Side-chain variants of a nanobody against a Paenibacillus HPt domain

A helical surface that mixes acidic, polar and hydrophobic side chains poses a problem of matching: a binder must cover the nonpolar patches without stranding the charged groups beside them. The HPt domain-containing protein from Paenibacillus presented such a site to a series of nanobody variants. All structures and outcomes described here were computed, and none was measured.

The target sequence was: MSKADRYQQIIQQTRIRFLADASLKMQDLQHRFEDYDHGRLSADHRTLPDAIHRHAHAIKGLALTLSYEGIDHICEEILNFILYQPDHVWTAEDIQYLRQMVTTLDGLLTEASSTQA

The starting nanobody was: EVQLVESGGGVVQPGGSLRLSCAASGFIFPKSRMYWYRQAAGIERELIASIKNPDPIKYVDSVKGRFTISRDNSENTMYLQMNSLRAEDTGLYYCAKFQLEPIPGLNLPKLVKYWGQGTLVTVSS

Modelled complex:
């Protein structure tokens, strides 16, 4: 096996692991959105945005390196939205916008997984 | 509407330099991450650099130390300074950006990628 073939095998294995790990993060966020929708989150209204921030940051850390530019970009939009919110209570409109972006991210991850051979 | 126009391509000898420009309009340029891609004949487009202040600038290994990405927010223009050019740098160079677009009637945005027309760089011995 040539060096080029081994490098491509490593990249492909890394992509598979990255997408699997990202899928688990999306499942965690789905659960947290459900808790939010049913009033099960604590009075610390930062719990859901903080989890979204951690997961988007972790996914972004490898996305561009693995040539997932769209995934990298949506993670950046999510992080920027959270970073630039004033230090105050998150509105329902803010949470709905975050849900839309996380749903877009999940769709991109699903599309990437279905094309990974 | 988003428009990106590349310029500055040309023919140079190996070891030479070129400066590419990407004139941008139709979006808030200072807040946007911008990308340079290149495409050699028979190869898929390759990301070569990206820039968004204050994030660290990213380059692919093949251009590190030779290429410098920059932006002038007052001119809505991104640049690529290409030094120590090699034959393998020959190709069409594109600038690009992503934008979230609303889908009318759905509460779900779509991620759209915009490209310029490209500018040709030829490095000939």
């Amino acid at each position: 096996m040539s060096k080029a073939d081994r490098y491509q095998q490593i990249i492909q294995q890394t992509r598979i692991r990255f997408l699997a790990d990202a899928s688990l993060k999306m499942q965690d966020l789905q659960h947290r959105f459900e808790d939010y929708d049913h009033g099960r989150l604590s009075a610390d209204h930062r719990t859901l945005p903080d989890a979204i921030h951690r997961h988007a940051h972790a996914i972004k850390g490898l996305a561009l390196t693995l040539s997932y530019e769209g995934i990298d970009h949506i993670c950046e939009e999510i992080l920027n939205f959270i970073l630039y919110q004033p230090d105050h209570v998150w509105t329902a409109e803010d949470i709905q916008y975050l849900r839309q972006m996380v749903t877009t991210l999940d769709g991109l991850l699903t599309e990437a997984s279905s094309t990974q051979a | 509407e988003v428009q990106l126009v590349e310029s500055g391509g040309g023919v140079v000898q190996p070891g030479g330099s070129l400066r590419l420009s990407c004139a941008a309009s139709g979006f808030i340029f200072p807040k946007s991450r911008m990308y340079w891609y290149r495409q050699a004949a028979g190869i898929e487009r390759e990301l070569i650099a990206s820039i968004k202040n204050p994030d660290p600038i990213k380059y692919v290994d093949s251009v590190k130390g030779r290429f410098t990405i920059s932006r002038d927010n007052s001119e809505n223009t991104m640049y690529l300074q290409m030094n120590s050019l090699r034959a393998e740098d020959t190709g069409l160079y594109y600038c690009a950006k992503f934008q979230l677009e609303p889908i009318p009637g759905l509460n779900l945005p779509k991620l759209v990628k915009y490209w310029g027309q490209g500018t040709l760089v030829t490095v000939s011995s």

At each step, a script made one swap in the current lead, meaning the best design so far, and the variant was ranked against it.

The first swap, D55R in CDR2, left the ranking about level and was not kept. The binder's Asp55 had lain near the like charge of target Glu76, whereas arginine found no stable partner. Elsewhere, binder Tyr37 gained a hydrogen bond to target Glu69, and binder Ile57 and Leu108 settled against target Leu64 and Gln100, respectively, without a net benefit.

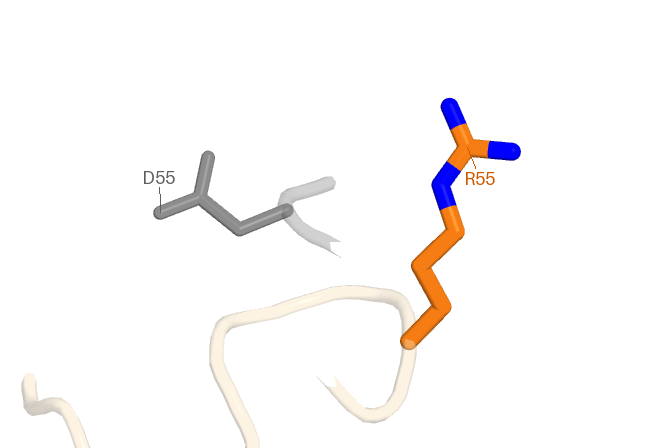
D55R, with the old binder laid onto the new pose, the old side chain gray and the new orange; target residues, otherwise blue, are too distant to be drawn. Only one of the repeated predictions is pictured each time, with dashes for its possible hydrogen bonds; some don't hold up in repeat predictions, and the text doesn't count them.

K52T, also in CDR2, was a predicted loss. Lys52 had rested against target Glu76 in a salt bridge, and the threonine variant could not be placed reliably on the target. A short, neutral side chain probably lacked both the reach and the charge for this pairing.

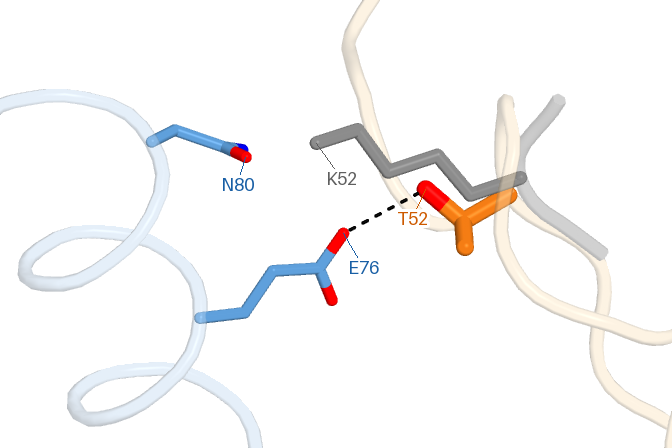
K52T beside target Glu76 and Asn80.

In CDR1, R33N ranked lower. Arg33 had also packed against target Glu76 and formed a salt bridge with it, despite lying near the positive target Lys60. With asparagine the binding mode became uncertain, suggesting that the attraction had outweighed the repulsion.

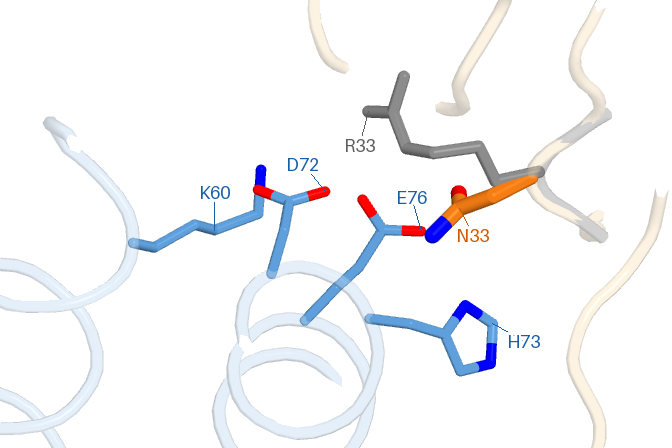
R33N laid onto the earlier pose, with target Lys60, Asp72, His73 and Glu76.

The CDR3 swap L111T was expected to hurt. Leu111 had lain against target Gly70 and His73, and no dependable complex emerged with threonine. Glycine leaves room on a helix surface, which the smaller, more polar threonine may have filled poorly.

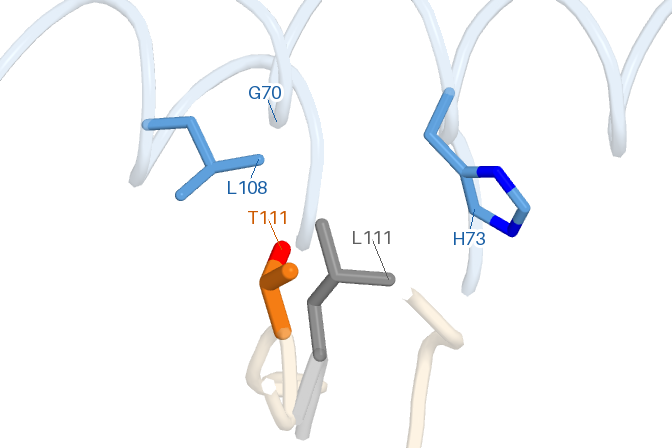
L111T laid onto the earlier pose, with target Gly70, His73 and Leu108.

At the same position, L111W ranked lower. Leucine's fit against target Gly70 and His73 gave way to an uncertain placement of the binder. Tryptophan supplies ample nonpolar surface, but its rigid rings were perhaps too large for the space.

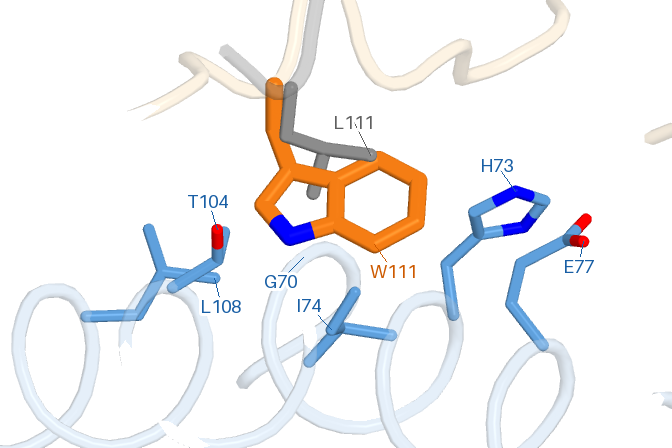
L111W laid onto the earlier pose, with target residues including Gly70, His73 and Ile74.

F98S, in CDR3, brought a predicted loss. Phe98 had covered target Glu69, Gly70 and His73, with a backbone hydrogen bond to the histidine. The serine variant had no well-defined pose, plausibly because a small hydroxyl side chain could not replace the ring's broad packing surface.

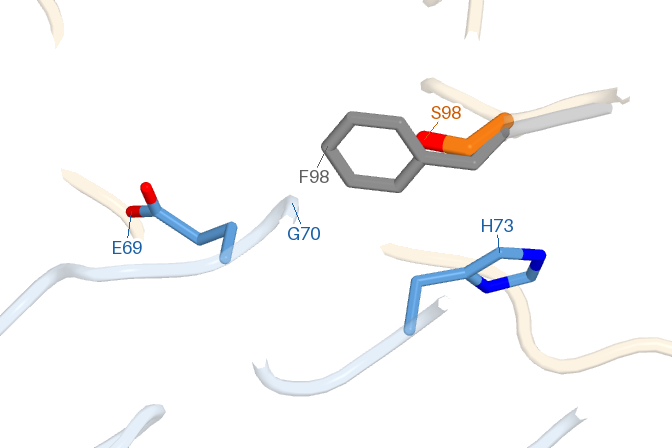
F98S laid onto the earlier pose, with target Glu69, Gly70 and His73.

The next step, L111Y, was expected to hurt. No trustworthy arrangement replaced the one in which leucine met target Gly70 and His73. Together with threonine and tryptophan, tyrosine suggested a preference here for an aliphatic side chain of moderate size.

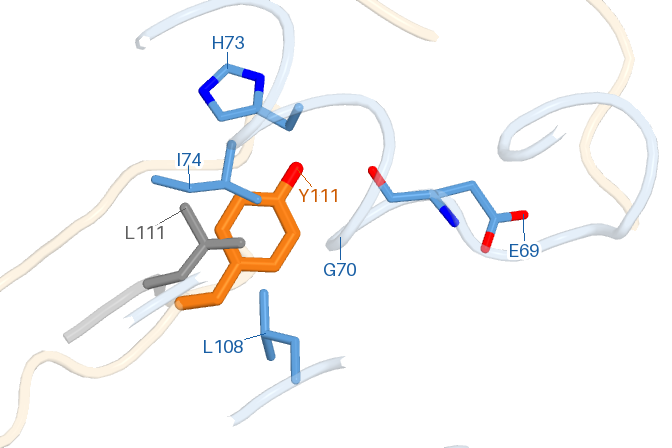
L111Y laid onto the earlier pose, with target residues including Glu69, Gly70 and His73.

Y35L, in CDR1, ranked lower. Tyr35 had only grazed target Leu64, Glu69, Asp72 and His73, yet leucine left the binder's position in doubt. Such light contacts did not explain the loss.

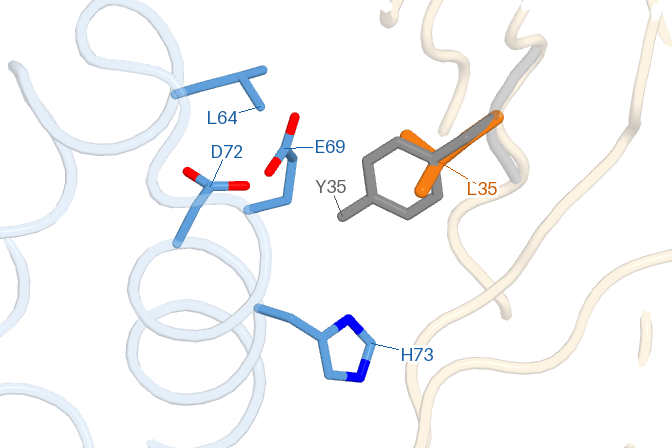
Y35L laid onto the earlier pose, with target Leu64, Glu69, Asp72 and His73.

In CDR3, N107L was a predicted loss. Asn107 had formed backbone and side-chain hydrogen bonds with target Gln100, while the leucine variant gave no reliable complex. A purely nonpolar side chain may have been ill suited to this polar part of the site.

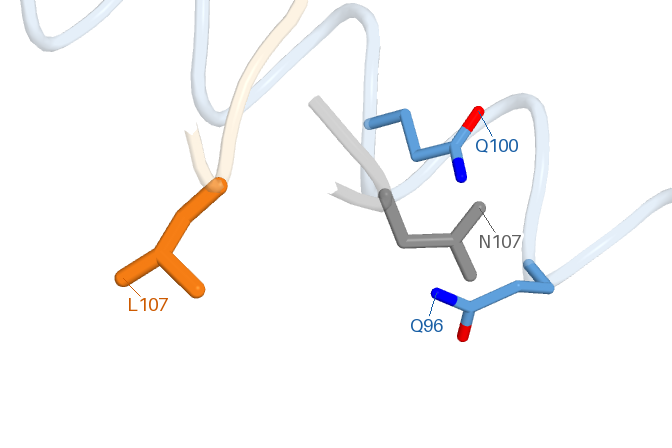
N107L laid onto the earlier pose, with target Gln96 and Gln100.

R33S ranked lower than the current lead, which was still the starting design. Serine removed the charge that had paired with target Glu76, and the pose again became uncertain. Its agreement with asparagine pointed to a need for length, positive charge or both.

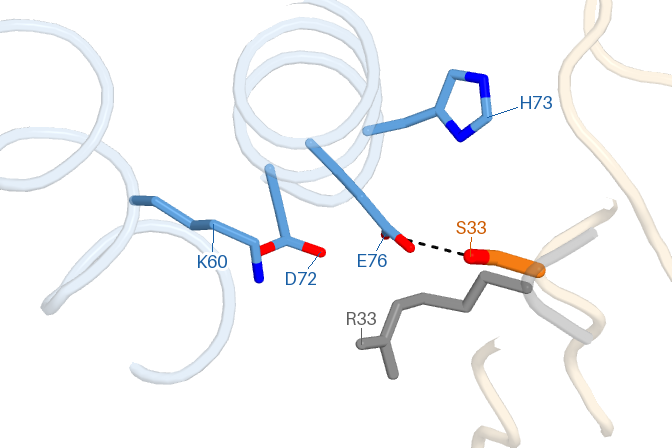
R33S with target Lys60, Asp72, His73 and Glu76.

K58H, in CDR2, was a predicted gain and became the current lead. Lysine and histidine both rested against target Leu64, so the contacts alone did not account for the difference. A compact, largely neutral ring may be a better neighbour for leucine than a flexible, charged chain.

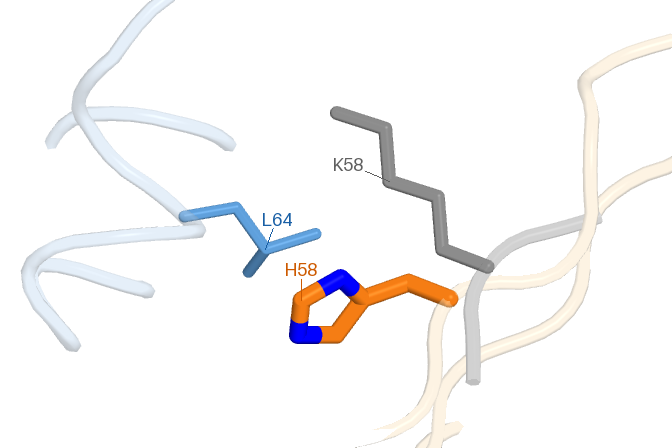
K58H beside target Leu64.

The nearby swap P56D ranked higher and was carried forward with His58. Pro56 had made no lasting contact, whereas aspartate lay near the like charge of target Glu76. Meanwhile, binder Asp55 ceased to sit close to that glutamate, and binder Lys52 lost its packing there but retained the salt bridge. These contacts offered no clear explanation, although replacing proline may have let the loop settle differently.

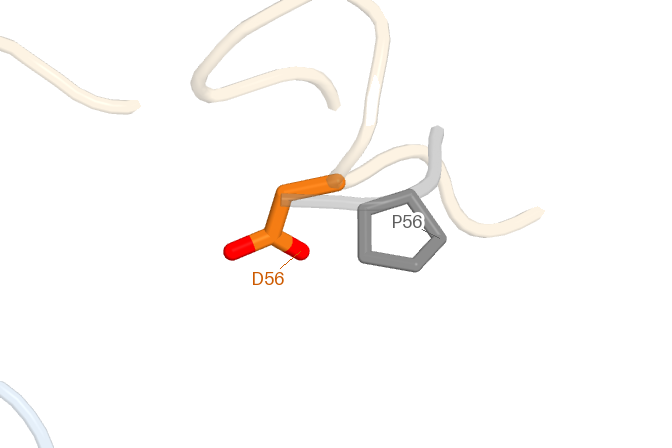
P56D, with no target residue near enough to be drawn.

P109L, in CDR3, was expected to help and joined His58 and Asp56 in the current lead. Leucine preserved proline's packing against target Gln100 and the backbone hydrogen bond to target Thr104, while also reaching target Tyr97. Elsewhere, binder Tyr35 gained a hydrogen bond to target His73, and binder Leu108 lost its packing against target Thr103. The added nonpolar contact with the target's tyrosine plausibly contributed to the gain.

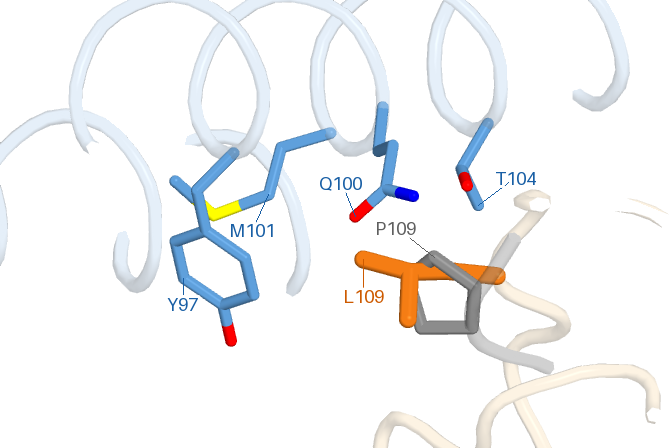
P109L with target Tyr97, Gln100, Met101 and Thr104.

Repeated in this background, L111T was a large predicted loss. Leucine had been seated against target Gly70, but threonine only brushed target His73, Thr104 and Leu108. The hydrogen bond between binder Tyr35 and target His73 also disappeared. Filling the space over the glycine apparently remained important despite the gains elsewhere.

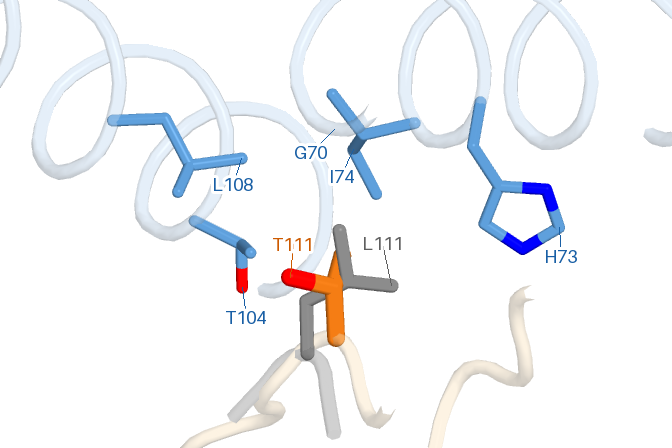
L111T with target Gly70, His73, Ile74, Thr104 and Leu108.

N107R made little difference to the ranking and was not retained. Arginine gave up asparagine's hydrogen bonds to target Gln100 and merely skimmed that residue, so those bonds seemed dispensable in the current lead.

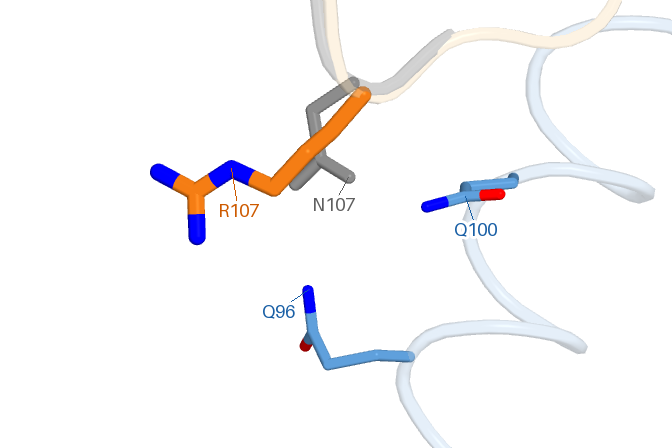
N107R beside target Gln96 and Gln100.

With N107T the ranking was essentially unchanged, and asparagine stayed. Threonine kept only the backbone hydrogen bond to target Gln100. Tolerance of arginine and threonine, but not leucine, suggested a preference for polarity, although leucine had been tested in the starting design, which may have been less forgiving.

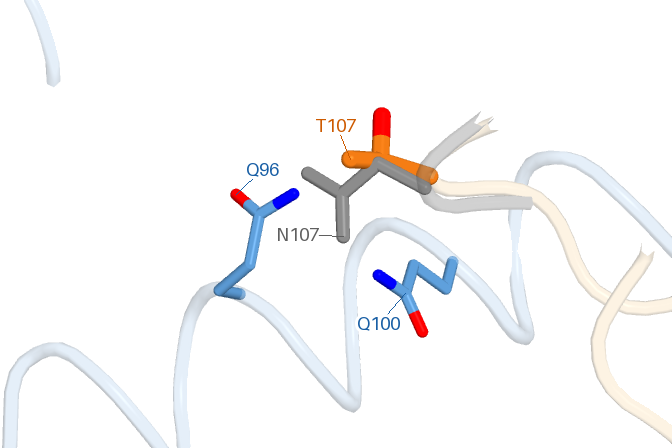
N107T beside target Gln96 and Gln100.

Y35T ranked about level with the current lead and was not adopted. Threonine lost tyrosine's hydrogen bond to target His73 and made no persistent contact, while binder Lys113 gained a salt bridge to target Glu69. These changes may have offset each other. The contrast with Y35L could have reflected either the side chain or the altered background.

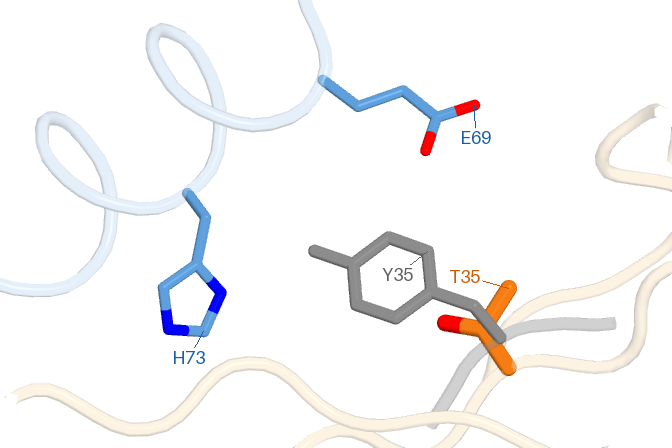
Y35T with target Glu69 and His73.

The best design overall combined K58H, P56D and P109L. It ranked far higher than the start, and its interface was predicted with confidence.

Its sequence was: EVQLVESGGGVVQPGGSLRLSCAASGFIFPKSRMYWYRQAAGIERELIASIKNPDDIHYVDSVKGRFTISRDNSENTMYLQMNSLRAEDTGLYYCAKFQLEPIPGLNLLKLVKYWGQGTLVTVSS

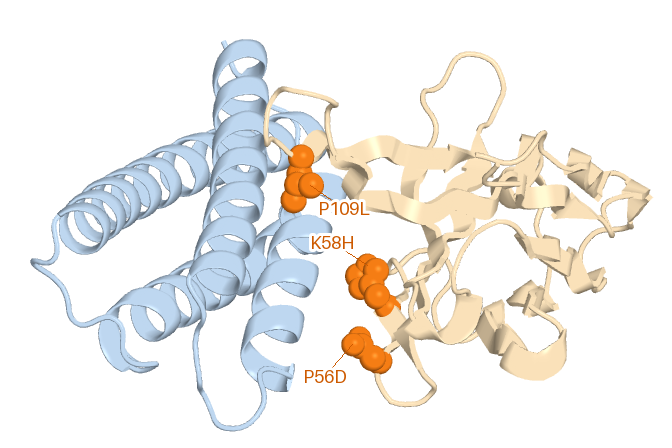
The final complex, with the target pale blue, the binder pale orange and side chains that differ from the start as orange spheres.

Taken together, the predictions favored a binder that paired charge at one part of the site with closely fitted packing at another. Long, positive side chains at binder positions 33 and 52 met target Glu76, while the aromatic Phe98 and aliphatic Leu111 covered the surface around target Gly70. Histidine was preferred to lysine at binder position 58, beside target Leu64, and leucine to proline at 109, where it reached target Tyr97. Aspartate was favored at binder position 56 for less evident reasons. The binder's Tyr37 and Leu47 also contacted target Glu69, and its Leu100 met target Ile74, Glu77 and Met101, but these positions were never varied.

In the improved background, binder position 107 accepted other polar residues and position 35 accepted threonine, although leucine at either had been a predicted loss in the starting design. The swaps that the predictions most clearly disfavored were shorter, neutral residues at binder positions 33 and 52, serine in place of the ring at 98, and either a small polar or a bulky aromatic side chain at 111.